Student: The target is a 4'-phosphopantetheinyl transferase domain-containing protein from an unclassified Tessaracoccus.

Target sequence: MAVDVWWADLRSADVERAAELPAAERARLEELDASADRGRRLLGALLLQEALRTARGLPPGAAVELDRTCETCGGPHGRPRPSDGLGPFVSVSHSGLLVAVAASYQAAVGVDVQRTAAAGKTWDWVVAEARFKAGLPEGAGTVLQLDPPLAGYTAALTVAADEAQVVHHWPRA

Starting nanobody: QVQLVESGGGLVQAEGSLRLSCLVSGDVFFDDYVGWYRQAPGKQREFVARIDDDGLIGYADSVRGRFTISKDNSKKTLYLQMGSLQPEDTAVYYCRLFDDGDYWGQGTQVTVSS

Predicted structure:
Amino acid sequence: MAVDVWWADLRSADVERAAELPAAERARLEELDASADRGRRLLGALLLQEALRTARGLPPGAAVELDRTCETCGGPHGRPRPSDGLGPFVSVSHSGLLVAVAASYQAAVGVDVQRTAAAGKTWDWVVAEARFKAGLPEGAGTVLQLDPPLAGYTAALTVAADEAQVVHHWPRA
Amino acid sequence: QVQLVESGGGLVQAEGSLRLSCLVSGDVFFDDYVGWYRQAPGKQREFVARIDDDGLIGYADSVRGRFTISKDNSKKTLYLQMGSLQPEDTAVYYCRLFDDGDYWGQGTQVTVSS
Repeated sequence: MAVDVWWADLRSADVERAAELPAAERARLEELDASADRGRRLLGALLLQEALRTARGLPPGAAVELDRTCETCGGPHGRPRPSDGLGPFVSVSHSGLLVAVAASYQAAVGVDVQRTAAAGKTWDWVVAEARFKAGLPEGAGTVLQLDPPLAGYTAALTVAADEAQVVHHWPRA
Repeated sequence: QVQLVESGGGLVQAEGSLRLSCLVSGDVFFDDYVGWYRQAPGKQREFVARIDDDGLIGYADSVRGRFTISKDNSKKTLYLQMGSLQPEDTAVYYCRLFDDGDYWGQGTQVTVSS
């Protein structure tokens, strides 16, 4: 099965584009004080909307409402999913200058990107985080190494399936 | 220079409560991974709770429903509200921040008496 992965670079962030987001997503940006944190959160939210529009075949400017209700406690800190229940499964991650979004209609997915730290530690870390984001227990699912568009990053994709292939959507410009 | 300082540990009776704090200082993105870990005497350090880079919260099974992780971005402070404490929760508790580097606090002792 194929899993789509989108990439964006923080240097492309534009604060005016917050108006393109659903109201609930804009409100989450207002929880952050530091402008750099807001920029990465904004870019992640915008890329997620672009991925959803592409996956669903929606026109430019369309917005997909998201549900972030936690499955454990009911609070607003759960995995994002389209609130209408029509999929796809999604996952978002950011580190340094990069944002990644993964999407699949067929299986739960998790993505994690990290600016590379000490050798060896970063890979085990991104794998564990990607599994957590997919809702998978330790050792479960299929793990794929991603090839980020910038040097100095390590990224993993985890899929709740026996096998998967990645389709990359690189940033334009 | 990034520094993490835990506080709020101490001695508490079983079924009691404590609130741990971790103050993060230095030039760091606070919207990256933050978490709590603990190490009981003679055991390996284990995961307790986390908030990831997309705000997703996770707990170890042993503390789910009893502990609550939160953070205050304006104060760069991570919290762990611990309720219904049991002797098995006795440990040194560490906060962790993982962004470009992997940063740990020095730990705070929590002791739960019978």

Every structure and binding outcome here is computed, not measured.

Does the binder bind better with p.Asp31Glu and p.Leu56Glu?

Tutor: No, it is predicted to be far worse. Binder Leu56 lies against target Gly78, Arg79, Phe132 and Lys133; glutamate keeps only Arg79, suggesting this patch prefers a hydrophobic partner. Binder Glu31 retains the salt bridge to target Arg41 but loses Leu32.

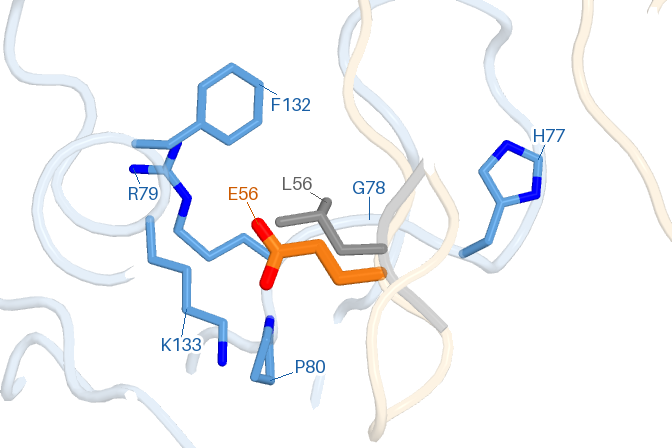
Binder p.Leu56Glu near target Arg79 and Phe132, with the old side chain gray, the new orange and target residues blue. These views use one predicted model apiece and draw its polar contacts as dashes; a bond that most other predictions lack is treated as absent in the text.

Student: Are p.Arg50Leu and p.Ile57Ser worth making?

Tutor: Probably not; predicted binding falls sharply, and no reliable pose emerges. Leucine cannot replace binder Arg50's salt bridge to target Glu129, and serine offers target His77 less surface than isoleucine. Either could matter.

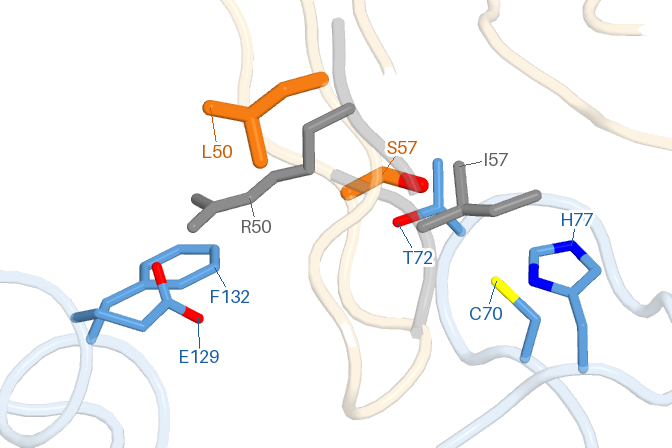
Binder p.Arg50Leu and p.Ile57Ser with target His77, Glu129 and Phe132.

Student: Your verdict on p.Asp31His with p.Gly58Gln: help, hindrance or neither?

Tutor: A predicted hindrance. Binder His31 hydrogen-bonds to target Asp37 and Arg40, and binder Gln58 reaches target Phe132, but these apparently fail to repay the lost Arg41 salt bridge and Leu32 contact.

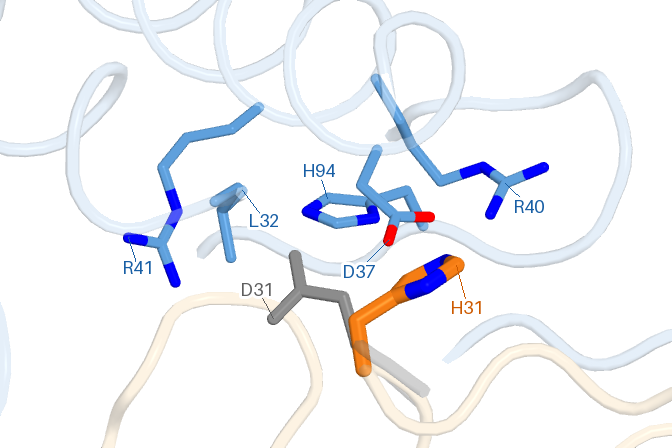
Binder p.Asp31His beside target Asp37, Arg40 and Arg41.

Student: Up, down or flat: binding after p.Asp52Glu and p.Leu56Ile?

Tutor: Down, in the prediction. Binder Glu52 gains contact with target Phe132 but leaves a negative charge beside Glu129, while binder Ile56 loses target Phe132 and Lys133.

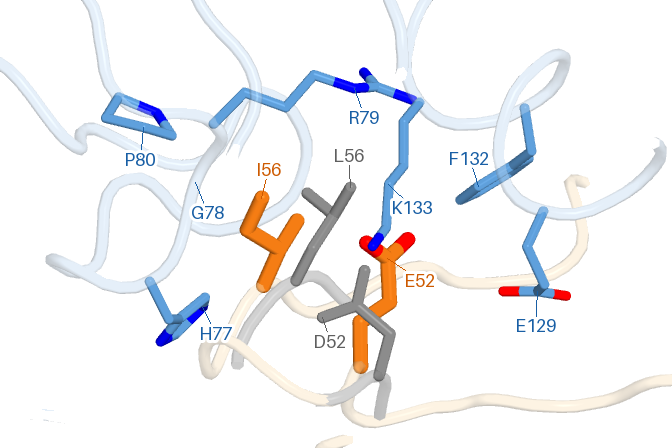
Binder p.Asp52Glu and p.Leu56Ile near target Glu129, Phe132 and Lys133.

Student: Does binding improve with p.Asp53Asn and p.Phe98Gln?

Tutor: No, it is modelled as much worse. Neutral binder Asn53 still hydrogen-bonds to target His94 but gives up Ser93 and the Lys133 salt bridge. Binder Gln98 loses the ring's packing against target Gln114 and Trp125, and binder Arg96 also leaves that tryptophan.

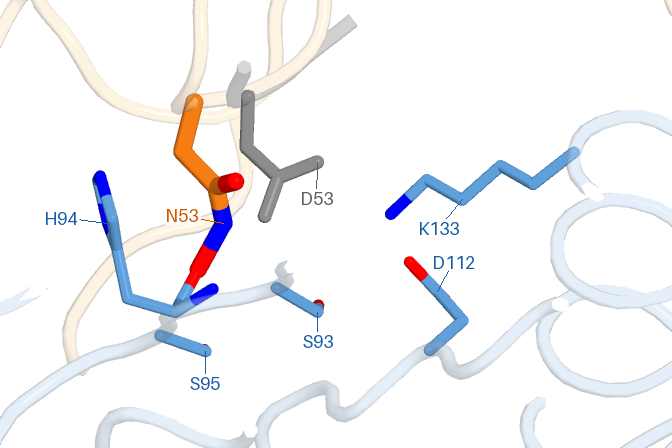
Binder p.Asp53Asn among target Ser93, His94 and Lys133.

Student: What about p.Asp52Asn with p.Gly55Phe? Worth it?

Tutor: Probably not; binding is predicted to fall. Binder Asn52 turns repulsion from target Glu129 into a hydrogen bond, and binder Phe55 meets target Arg41. Both look favorable, so the cost may lie elsewhere, in lost hydrogen bonds to target Arg28 and Gln114.

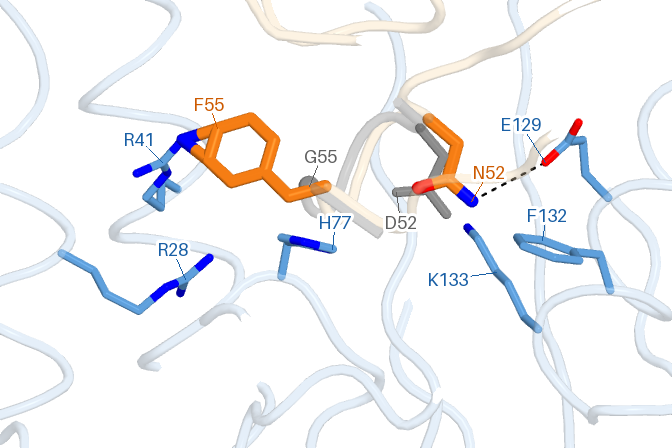
Binder p.Asp52Asn and p.Gly55Phe with target Arg41 and Glu129.

Student: Are p.Phe29Tyr and p.Ile57Tyr a help, a hindrance or neither?

Tutor: A predicted help, and this variant replaces the starting design as the template. Binder Tyr29 still rests on target Ala36 and Arg40, while binder Tyr57 keeps the packing and backbone hydrogen bond with target His77. Binder Asp31 adds a backbone bond to target His94, but such similar contacts hardly explain the gain.

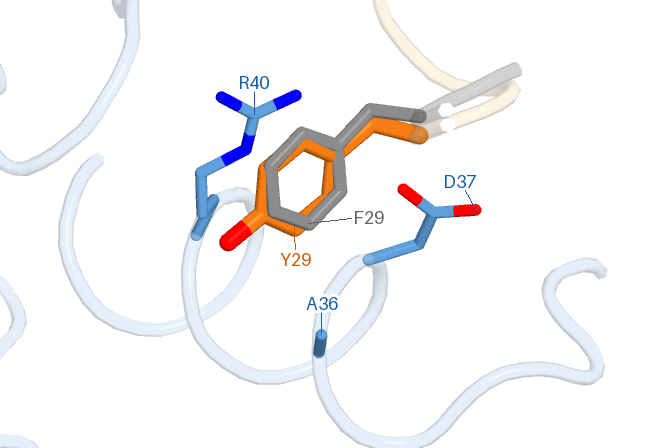
Binder p.Phe29Tyr beside target Ala36, Asp37 and Arg40.

Student: Up, down or flat after p.Asp53Asn and p.Phe98Tyr?

Tutor: Predicted binding goes down. Binder Asn53 again loses target Ser93 and Lys133. This time binder Tyr98 preserves the packing on target Gln114 and Trp125, which points toward the missing aspartate without isolating it.

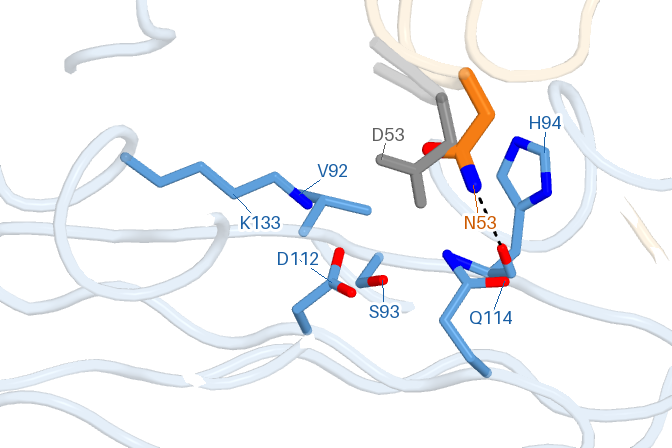
Binder p.Asp53Asn near target Ser93, His94 and Lys133.

Student: Is binding better with p.Asp32Ser and p.Gly55Ser?

Tutor: Yes, it is computed to be better, and both substitutions join the template. Binder Ser32 trades the salt bridge with target Arg40 for a hydrogen bond and lets go of His94, while binder Asp99 picks up a bridge to that arginine. Binder Ser55 adds a hydrogen bond to target Arg41, which glycine only grazed. Small polar groups seem to suit these arginines.

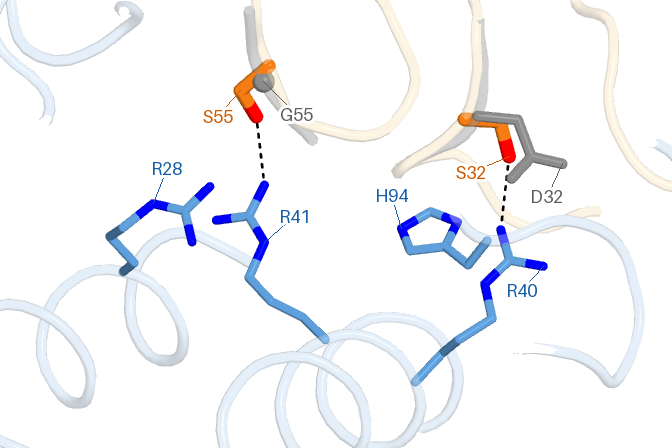
Binder p.Asp32Ser and p.Gly55Ser with target Arg40 and Arg41.

Student: Would p.Asp31Ser with p.Tyr57His be worthwhile?

Tutor: Probably not; a large drop is predicted. Binder Ser31 still touches target Asp37 but loses Leu32 and the Arg41 salt bridge. Binder His57 stays against target His77, so position 31 is the likelier cause.

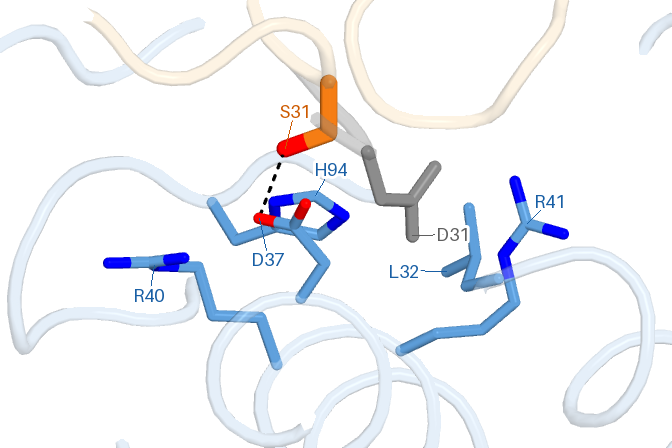
Binder p.Asp31Ser beside target Leu32, Asp37 and Arg41.

Student: How do you judge p.Asp31Tyr with p.Ser55Asp: help, hindrance or neither?

Tutor: A hindrance to predicted binding. Binder Tyr31 keeps the packing on target Leu32 and Asp37 but cannot form a salt bridge with Arg41. Binder Asp55 forms one instead, yet sits near target Glu31, where repulsion may offset the benefit.

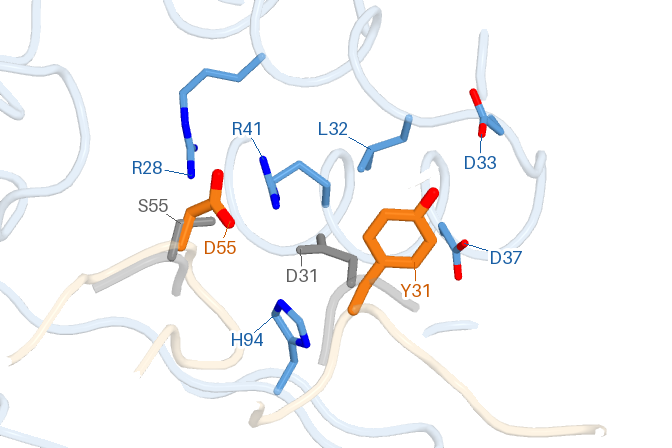
Binder p.Asp31Tyr and p.Ser55Asp near target Leu32, Asp37 and Arg41.

Student: Binding after p.Leu56Ile and p.Phe98Val: up, down or flat?

Tutor: Up, by prediction, making this the template. Binder Ile56 loses target Lys133 but holds Gly78, Arg79 and Phe132, and binder Val98 leaves target Gln114 but keeps Trp125. Binder Asp52 now meets target Phe132 and escapes Glu129's repulsion, which may contribute. The same isoleucine appeared in a poorer variant with p.Asp52Glu, so the accompanying substitution seems to matter.

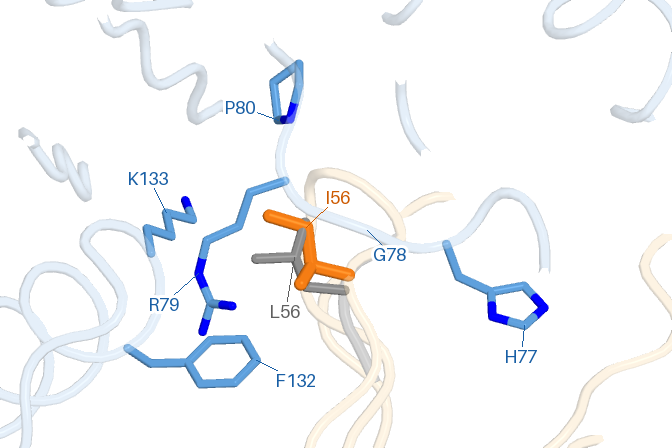
Binder p.Leu56Ile among target Gly78, Arg79 and Phe132.

Student: Does the binder do better with p.Asp31Trp and p.Tyr57Met?

Tutor: No, far worse in the prediction, with no dependable pose to inspect. Tryptophan removes the charge that pairs with target Arg41 and may crowd the site, while methionine replaces the ring lying on target His77.

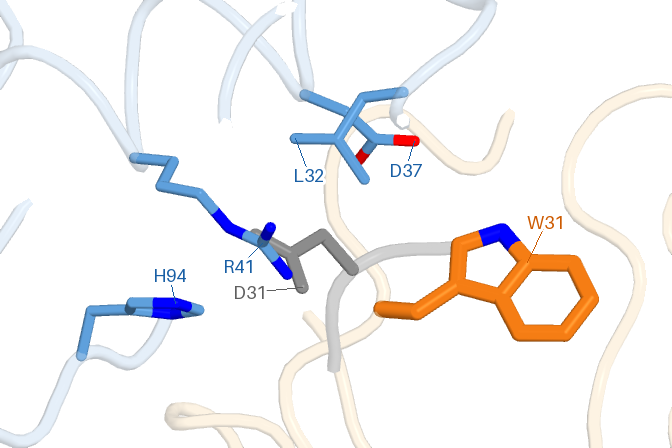
Binder p.Asp31Trp, laid onto the template's pose, near target Leu32, Asp37 and Arg41.

Student: I'm thinking about p.Tyr57Gly and p.Asp100Lys. Worth it?

Tutor: Probably not; binding is expected to fall steeply. Binder Gly57 keeps the backbone bond to target His77 but has no side chain to pack there. Binder Lys100 replaces a marginal contact with a positive charge against target Arg115, plausibly repelling it.

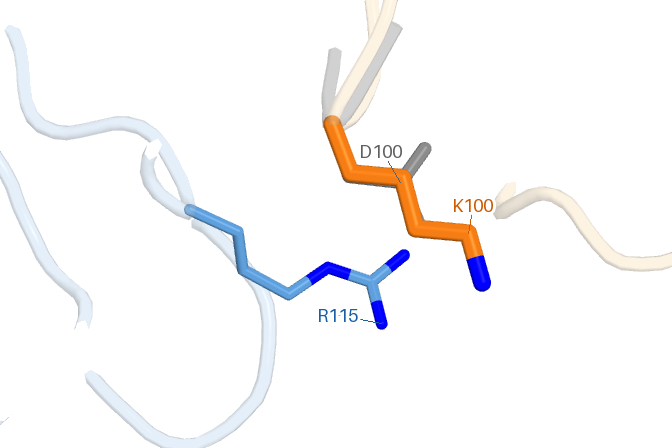
Binder p.Asp100Lys beside target Arg115, with the old binder laid onto the new pose.

Student: What is the verdict on p.Tyr29Met with p.Ser55Ile?

Tutor: A major predicted hindrance, and the binder cannot be placed with confidence. Methionine removes the ring that covers target Leu10, Ala36 and Arg40, and isoleucine lacks serine's hydroxyl for bonding to target Arg41. Either loss might be responsible.

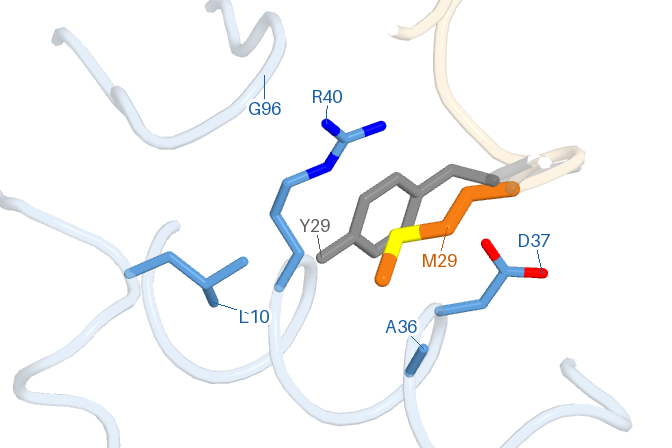
Binder p.Tyr29Met, laid onto the template's pose, near target Leu10, Ala36 and Arg40.

Student: Which design comes out best overall?

Tutor: The one carrying p.Phe29Tyr, p.Asp32Ser, p.Gly55Ser, p.Leu56Ile, p.Ile57Tyr and p.Phe98Val. Its predicted binding is far better than the starting design's, and its interface is confidently modelled.

Its sequence: QVQLVESGGGLVQAEGSLRLSCLVSGDVYFDSYVGWYRQAPGKQREFVARIDDDSIYGYADSVRGRFTISKDNSKKTLYLQMGSLQPEDTAVYYCRLVDDGDYWGQGTQVTVSS

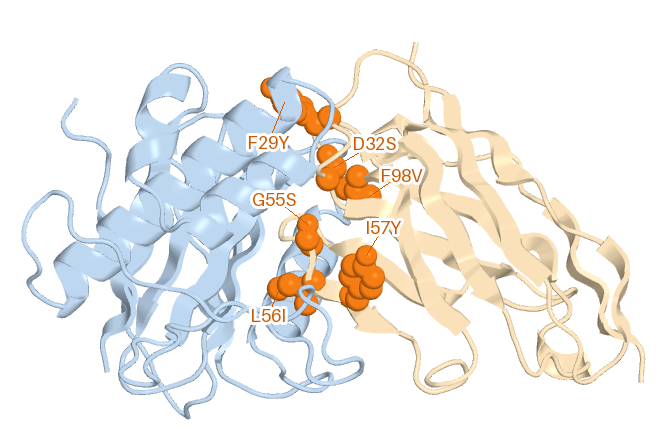
The whole final complex, with the target pale blue, the binder pale orange and side chains differing from the start as orange spheres.

Student: So what does this target want from a binder?

Tutor: The predictions favor three charge pairs: binder Asp31 with target Arg41, binder Asp53 with target Lys133, and binder Arg50 with target Glu129. Around them, they favor tyrosines at binder positions 29 and 57, against target Arg40 and His77, and serines at 32 and 55, bonding to target Arg40 and Arg41. Hydrophobic side chains suit binder positions 56 and 98, which meet target Phe132 and Trp125.

They disfavor replacing binder Asp31, even with glutamate, neutralizing Asp53, or putting glutamate at 56 or glutamine at 98. Bulk at binder position 55 and positive charge beside target Arg115 also look unwelcome. Because the substitutions come in pairs, each single-position preference remains an inference.